A patch that mixes exposed greasy side chains, acidic groups and the edge of a strand poses a chemical problem: a binder must cover the nonpolar surface without stranding polar groups away from water. Here the patch belongs to an ACT domain-containing protein from Nocardioides, and the binder is a nanobody. All structures and binding effects are computational predictions, with no experimental measurements behind them.

Target: MTDQLPETLLITLSGKDRPGVTSTIFATLSRAGVEVVDIEQIVLRGRLILGVLVTAPRDWKKLSAAVVETAQALDMTVDVERGVGDNRSRAVAAPT

Starting nanobody: QVQLQESGGGLVQAGGSLRLSCAASERISGFPFMGWFRQGPGKEREFAAAISRSGGSTYYADSVKGRFTISRDNDKNTVYLQMNSLKPDDTAVYYCAATIISSPRLIYNAEFIFYWGQGTQVTVSS

Modelled complex:
Amino acid sequence: MTDQLPETLLITLSGKDRPGVTSTIFATLSRAGVEVVDIEQIVLRGRLILGVLVTAPRDWKKLSAAVVETAQALDMTVDVERGVGDNRSRAVAAPT
Amino acid sequence: QVQLQESGGGLVQAGGSLRLSCAASERISGFPFMGWFRQGPGKEREFAAAISRSGGSTYYADSVKGRFTISRDNDKNTVYLQMNSLKPDDTAVYYCAATIISSPRLIYNAEFIFYWGQGTQVTVSS
């Protein structure tokens, strides 16, 4: 347990872009006491695609349920995937 | 959930100094970074400075580096921006910001900052 890399959750949202979607998701994450490790956002023809990588809390299933509930209230498609590590480890390439 | 209140803005002559304060309604140690953004007339809100939870890392926009110093006082639950050698181009509304983002590369983007103060006006006359 203590020898593993830190666990993370990858939250993927998609749906109609509208004011307040990202901030509403962040409020849910803040209440759970997690930190956002990475985020990527794309808006295409009014559709939002949002990826958020967060630290996994001990009770990550409770956070996952809260995120899904938040996304459903916003009429967004959501996926939450548990894993380890962050995006920066894989993104570090030879140049610069 | 968190309330941020700036103070210390005002009118100052070029070359002068001001110190901004940001008081938080919740413990600032709960945020990986806190900082300041600013918005000049007709411009988008832009990053000015940030400080890590521990106070060990500080970040500055190139336009303010060497002139502005960000600091924190956990006992007073307050973050400060000391602004020296002020220029007319520093005229802006200054916003306190708090984030749950822990990656330094992301703290520069206002789109990912969701806890804002109401802003305090700083006007630098020539």

Numbering runs sequentially along each chain, not by an antibody scheme. The nanobody works mostly through its CDR3 loop, where Ile100 and Ser102 form backbone hydrogen bonds with the target's Val36. Other CDR3 residues reach a target helix around Phe26 and a strand around Ile39, while Arg53 of CDR2 forms a salt bridge with the target's Glu35.

Each trial makes a change to the nanobody and is compared with the current lead, which begins as the starting design.

Q: What does I101G do in CDR3?

A: It is predicted to bind far worse. Ile101 rests against the target's Phe26 and Val36, and with glycine the nanobody cannot be placed reliably. Removing the side chain probably uncovers this nonpolar patch and loosens the loop.

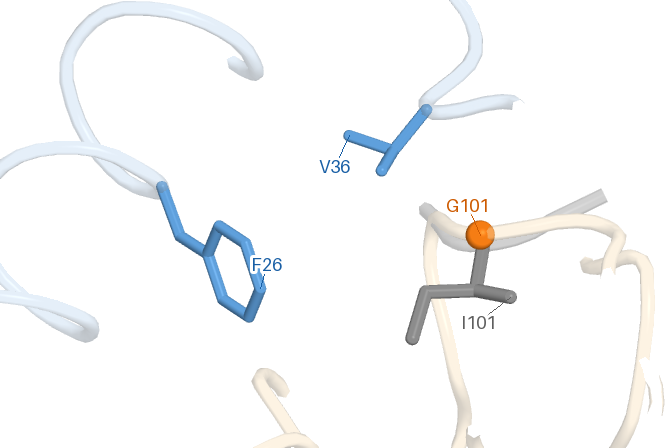
I101G beside the target's Phe26 and Val36, with the old side chain gray, the new one orange and target residues blue. Here and below, any dashes link polar atoms that lie close in one sampled model; only those that persist from model to model count as bonds in the text.

Q: How does S103Y fare, two residues along?

A: The modelled interaction gets much weaker. Ser103 only grazes the target's Val36 and Val37, and tyrosine leaves the binding arrangement uncertain. There may be too little room for a ring here.

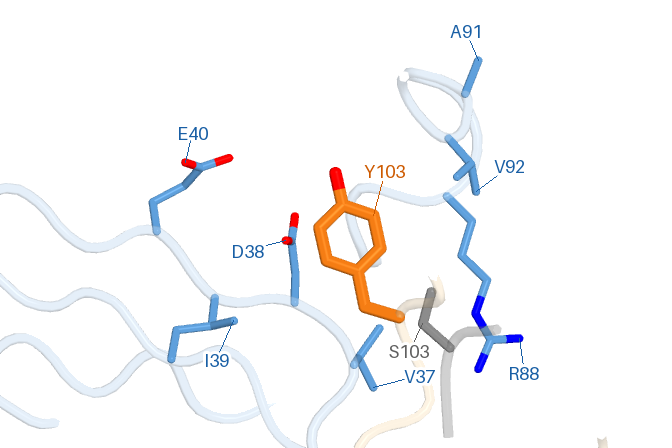
S103Y near target residues including Val37, Asp38 and Arg88.

Q: What follows from F112N, later in CDR3?

A: This is predicted to be strongly deleterious. Phe112 lies against the target's Ile39, whereas the asparagine variant yields no dependable complex. A polar amide is probably a poor cover for that hydrocarbon side chain.

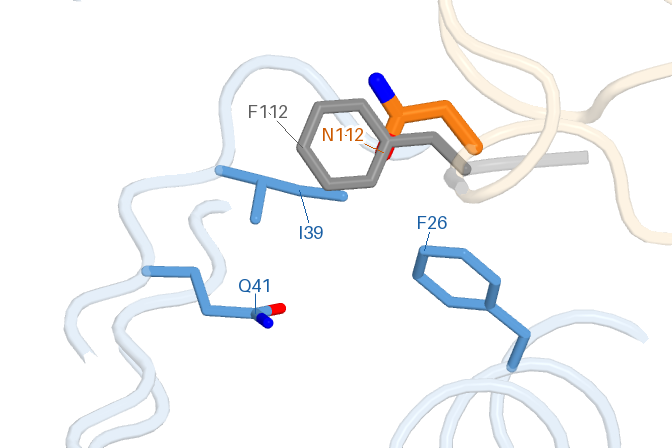
F112N with the target's Phe26, Ile39 and Gln41.

Q: What is the effect of P32Y in CDR1?

A: The design is predicted to bind worse. Pro32 sits against the target's Glu35, and with tyrosine the fit becomes doubtful. Proline's compact shape or its restraint on the backbone may matter.

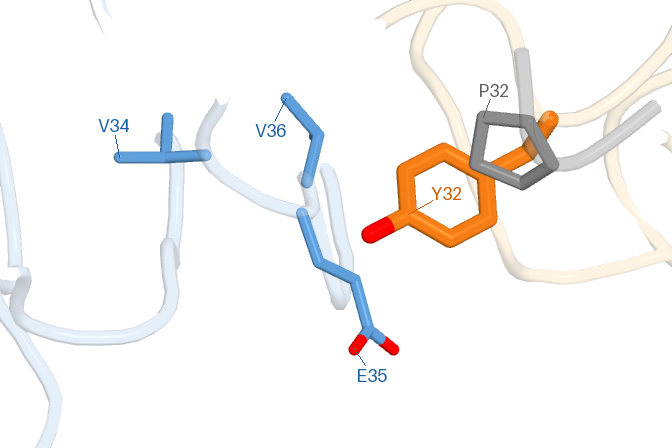
P32Y beside the target's Val34, Glu35 and Val36.

Q: How does I101V compare?

A: It is predicted to be neutral, so the current lead stays. Valine meets the target's Phe26 and Val36 just as isoleucine does. Though a carbon shorter, it is still branched and nonpolar, which seems sufficient in this design.

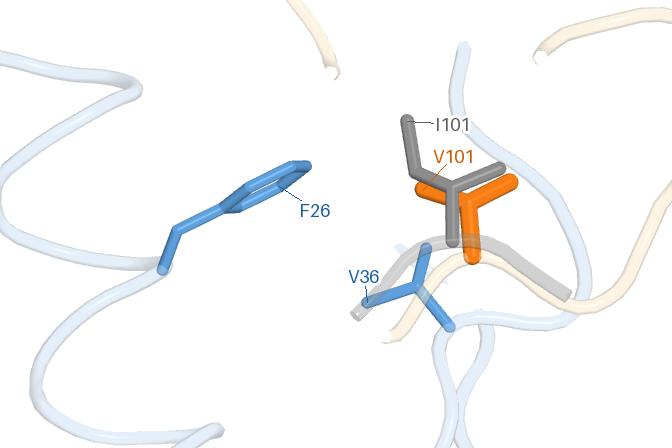
I101V with the target's Phe26 and Val36.

Q: What happens with F114W in CDR3?

A: The modelled interaction gets weaker. Phe114 lies on the target helix at Thr22, Ser23 and Phe26, but tryptophan gives no trustworthy placement. The larger ring system may not fit the same space.

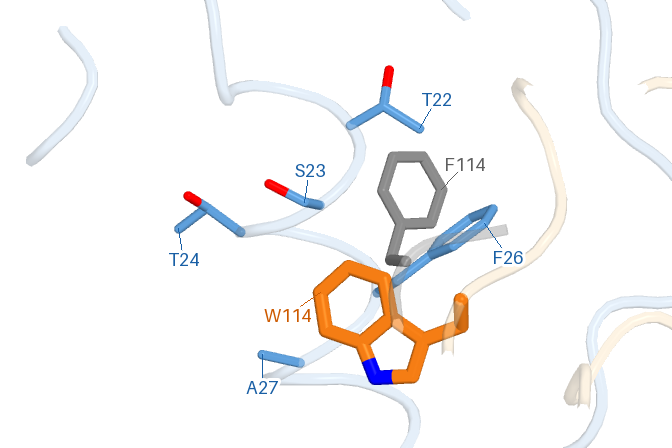
F114W by the target helix, including Thr22, Ser23 and Phe26.

Q: What does S103W do?

A: It is predicted to bind far worse. Serine's glancing contact with the target's Val36 and Val37 gives way to an unresolved binding arrangement. Together with the tyrosine result, this suggests that bulk crowds the strand edge.

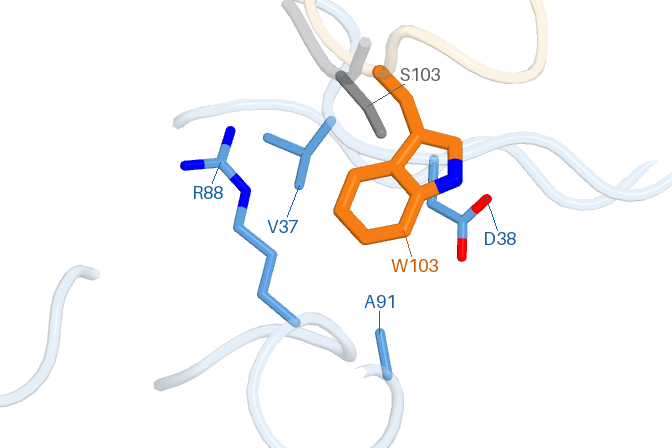
S103W near the target's Val37, Asp38, Arg88 and Ala91.

Q: Does R105K in CDR3 make a difference?

A: The modelled interaction is about the same, and the change is not adopted. Arg105 forms salt bridges with the target's Asp38 and Glu40, while lysine keeps only the link to Asp38. The Glu40 bridge apparently adds little, perhaps because water competes well for exposed charges.

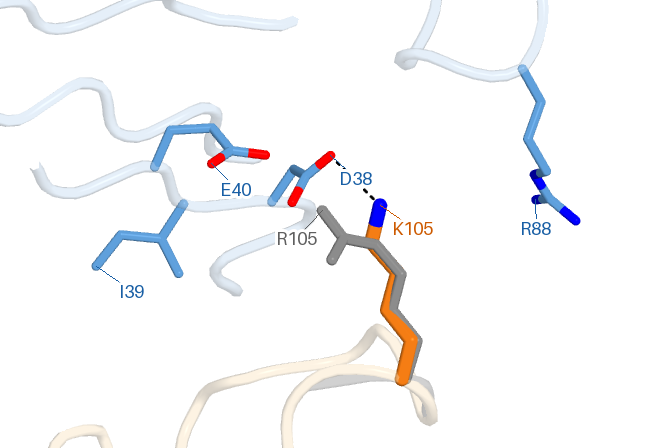
R105K with the target's Asp38, Ile39, Glu40 and Arg88.

Q: How does S103N fare?

A: It is predicted to be beneficial and becomes part of the current lead. Where serine hardly reaches the target, asparagine hydrogen-bonds to the backbone of Val37. Its amide seems long enough to reach the strand, yet small enough to avoid the crowding suspected for the aromatic rings.

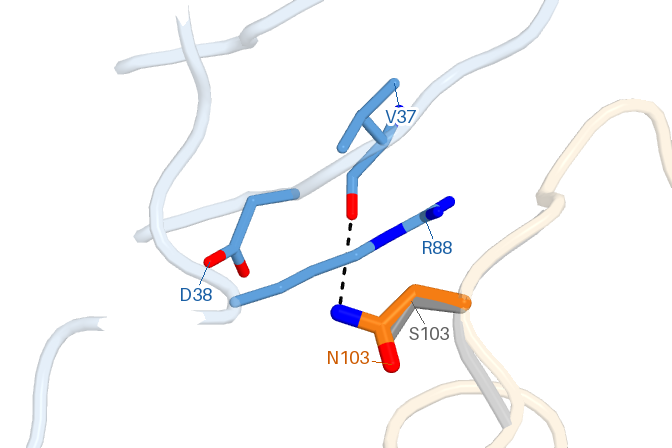
S103N beside the target's Val37, Asp38 and Arg88.

Q: What comes of F112L?

A: The modelled interaction gets stronger, so the current lead now carries S103N+F112L. Leucine takes over phenylalanine's contact with the target's Ile39, although the nanobody's Glu111 loses its hydrogen bond to the target's Gln41. The contacts alone do not explain the gain, but a smaller nonpolar side chain may nest more comfortably.

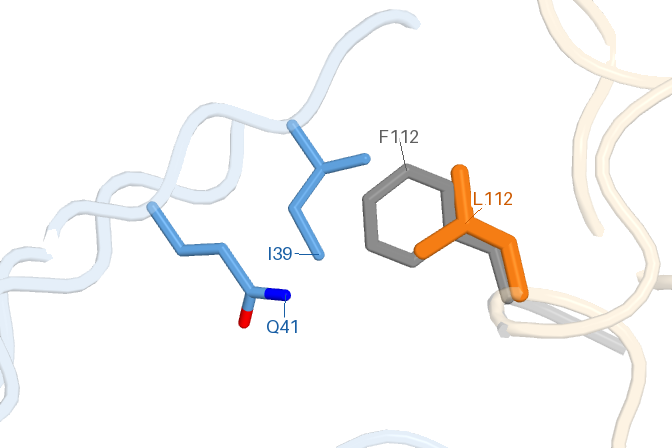
F112L with the target's Ile39 and Gln41.

Q: What about P32E?

A: A much weaker interaction is predicted. Proline's contact with the target's Glu35 is replaced by no well-defined complex. Like tyrosine, glutamate gives up proline's rigidity, and it may also be repelled by its acidic neighbour on the target.

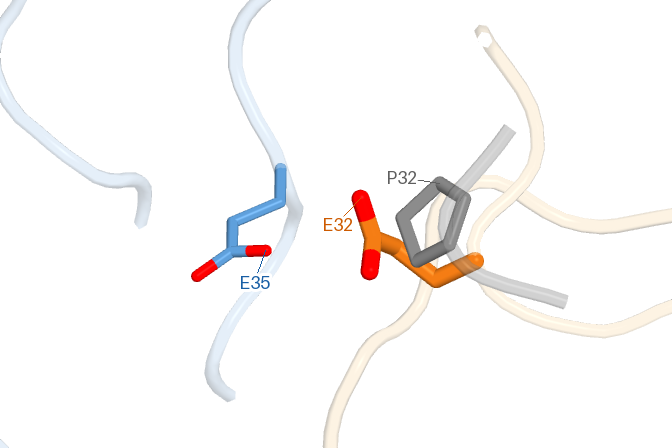
P32E beside the target's Glu35.

Q: What does L106N do in CDR3?

A: It is predicted to be strongly deleterious. Leu106 leans on the target's Asp38 in the current lead, and asparagine leaves the nanobody's position in doubt. Even beside an acidic residue, nonpolar contact with the strand appears to be worth more than a polar group of similar size.

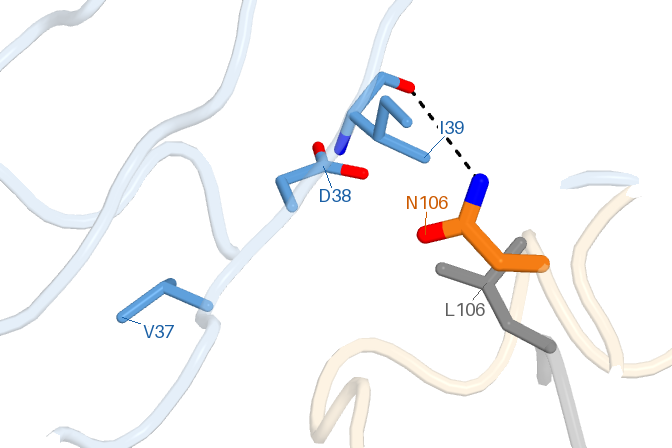
L106N with the target's Val37, Asp38 and Ile39.

Q: How does Y115W turn out, at the end of CDR3?

A: The design is predicted to bind better, making S103N+F112L+Y115W the current lead. Tyr115, which hydrogen-bonds to the target's Ser30 in the starting design, by now only brushes Phe26, Ala27 and Ser30. Tryptophan settles against Phe26 and Ser30, so its broader ring probably covers helix surface that tyrosine leaves open.

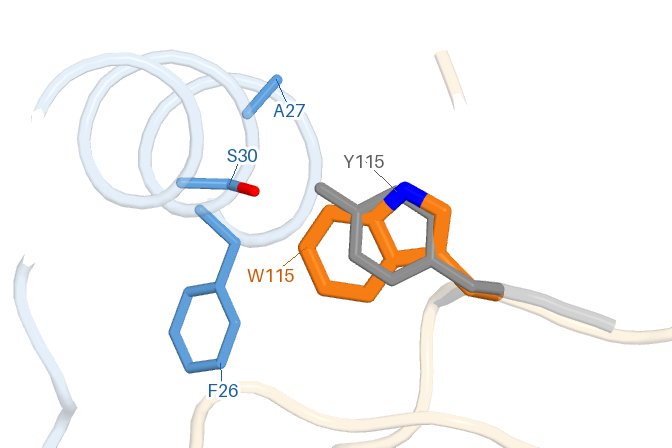
Y115W with the target's Phe26, Ala27 and Ser30.

Q: What is the effect of G56D in CDR2?

A: It is predicted to be neutral and is left out. Neither glycine nor aspartate makes lasting contact with the target, which probably explains why the added charge hardly matters.

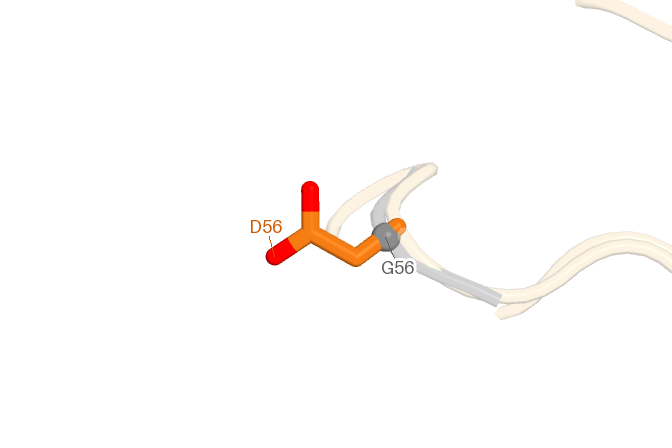
G56D, with no target residue close enough to be drawn.

Q: How does L106F compare?

A: The modelled interaction gets weaker. Phenylalanine keeps leucine's contact with the target's Asp38 and adds Ile39, and the nanobody's Arg105 regains its salt bridge with the target's Glu40. These additions do not account for the loss, a reminder that more contacts need not mean a better fit.

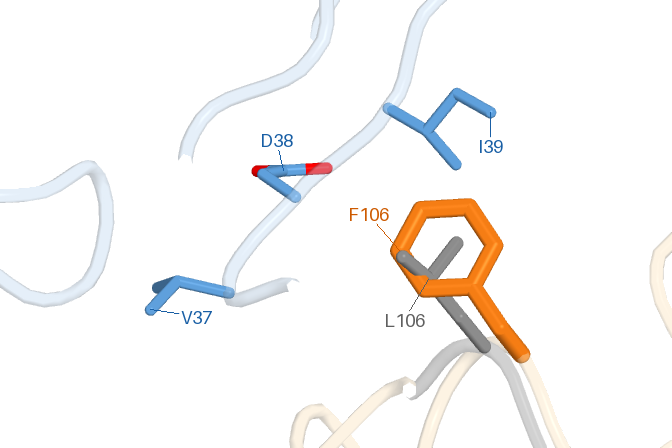
L106F with the target's Val37, Asp38 and Ile39.

Q: What does I101V do when tried on the current lead?

A: This time it is predicted to bind worse. Both side chains still touch the target's Phe26 and Val36, so the contacts do not reveal why. Isoleucine's extra carbon may count for more alongside the adopted changes, and a neutral result evidently need not transfer between designs.

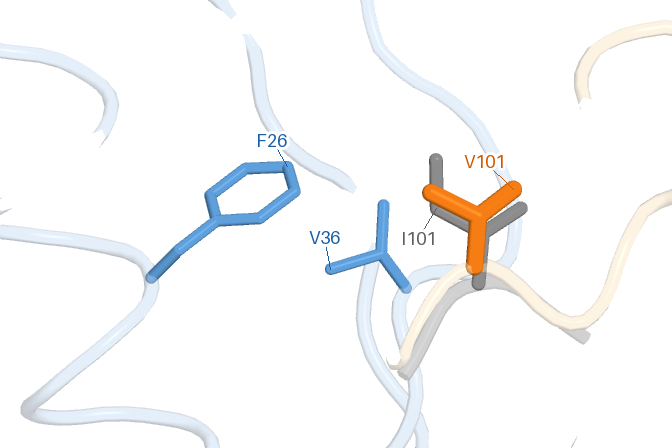
I101V in the current lead, beside the target's Phe26 and Val36.

Q: What follows from L112R?

A: The modelled interaction gets far weaker. Leucine covers the target's Ile39, while arginine gives no reliable complex, despite the target's Glu40 lying nearby. As with asparagine, a polar end group seems ill suited to this nonpolar spot.

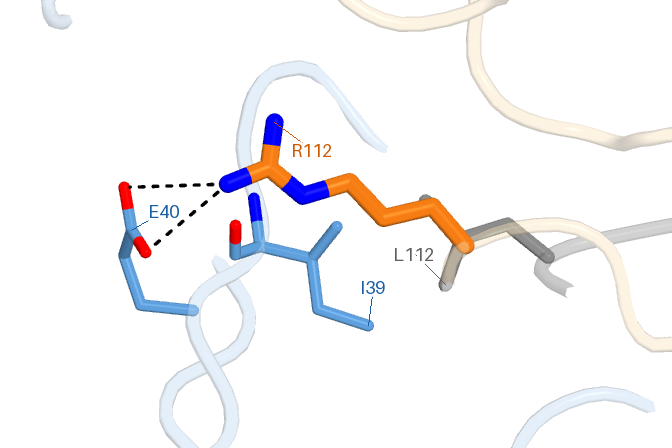
L112R with the target's Ile39 and Glu40.

Q: How does I101S fare?

A: It is predicted to be strongly deleterious. Isoleucine lies against the target's Phe26 and Val36, and with serine the nanobody finds no convincing position. Glycine, valine and serine together suggest that this site needs enough nonpolar bulk to fill it.

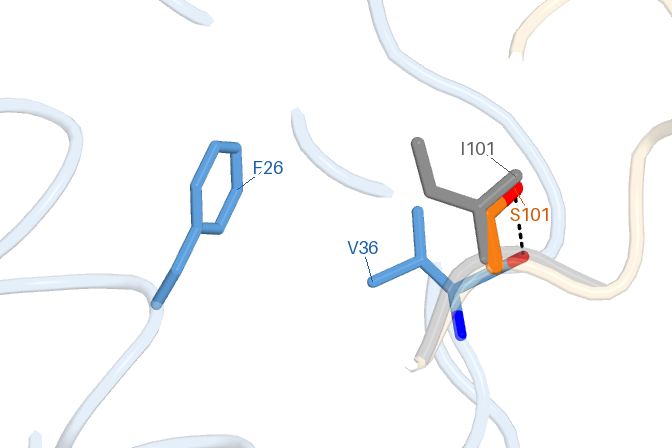
I101S with the target's Phe26 and Val36.

The best design overall carries S103N+F112L+Y115W. It is predicted to bind far better than the starting nanobody, and its interface is modelled with confidence.

Final nanobody: QVQLQESGGGLVQAGGSLRLSCAASERISGFPFMGWFRQGPGKEREFAAAISRSGGSTYYADSVKGRFTISRDNDKNTVYLQMNSLKPDDTAVYYCAATIISNPRLIYNAELIFWWGQGTQVTVSS

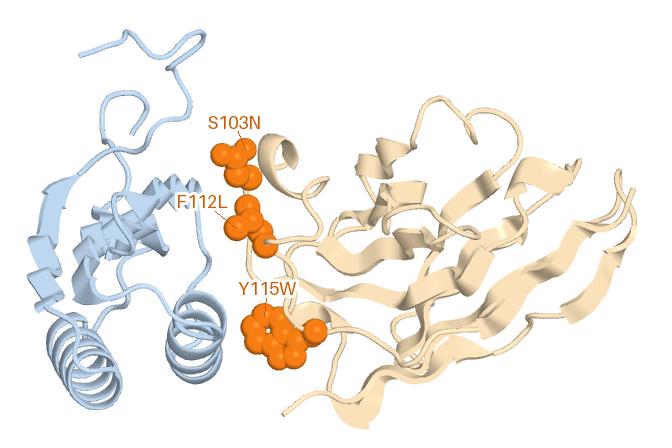
The whole final complex, with the target pale blue, the nanobody pale orange and the side chains that differ from the start as orange spheres.

The predictions favor a binder that pairs with the target's exposed backbone and covers the nonpolar surface beside it. The nanobody's Ile100 and Ser102 hydrogen-bond to the backbone of the target's Val36, and Asn103 extends that pairing to Val37. On the target helix, Phe26 is the hub, surrounded by the nanobody's Ile100, Ile101, Phe114 and Trp115. Size preferences are local: isoleucine is favored at 101, phenylalanine over tryptophan at 114, and tryptophan over tyrosine at 115. Along the strand, leucine is preferred at both 106 and 112, against the target's Asp38 and Ile39 respectively. The nanobody's Pro32 and Arg53 flank the target's Glu35, though Arg53, like Ile100 and Ser102, is never varied.

The predictions argue against tiny or polar side chains at nanobody position 101, polar ones at 106 and 112, aromatic rings at 103 and 106, and tyrosine or glutamate in place of Pro32. Swapping arginine for lysine at 105 or adding an acid at 56 makes little predicted difference. Above all, they favor well-fitted nonpolar side chains, with a compact polar group placed where it can reach the target's backbone.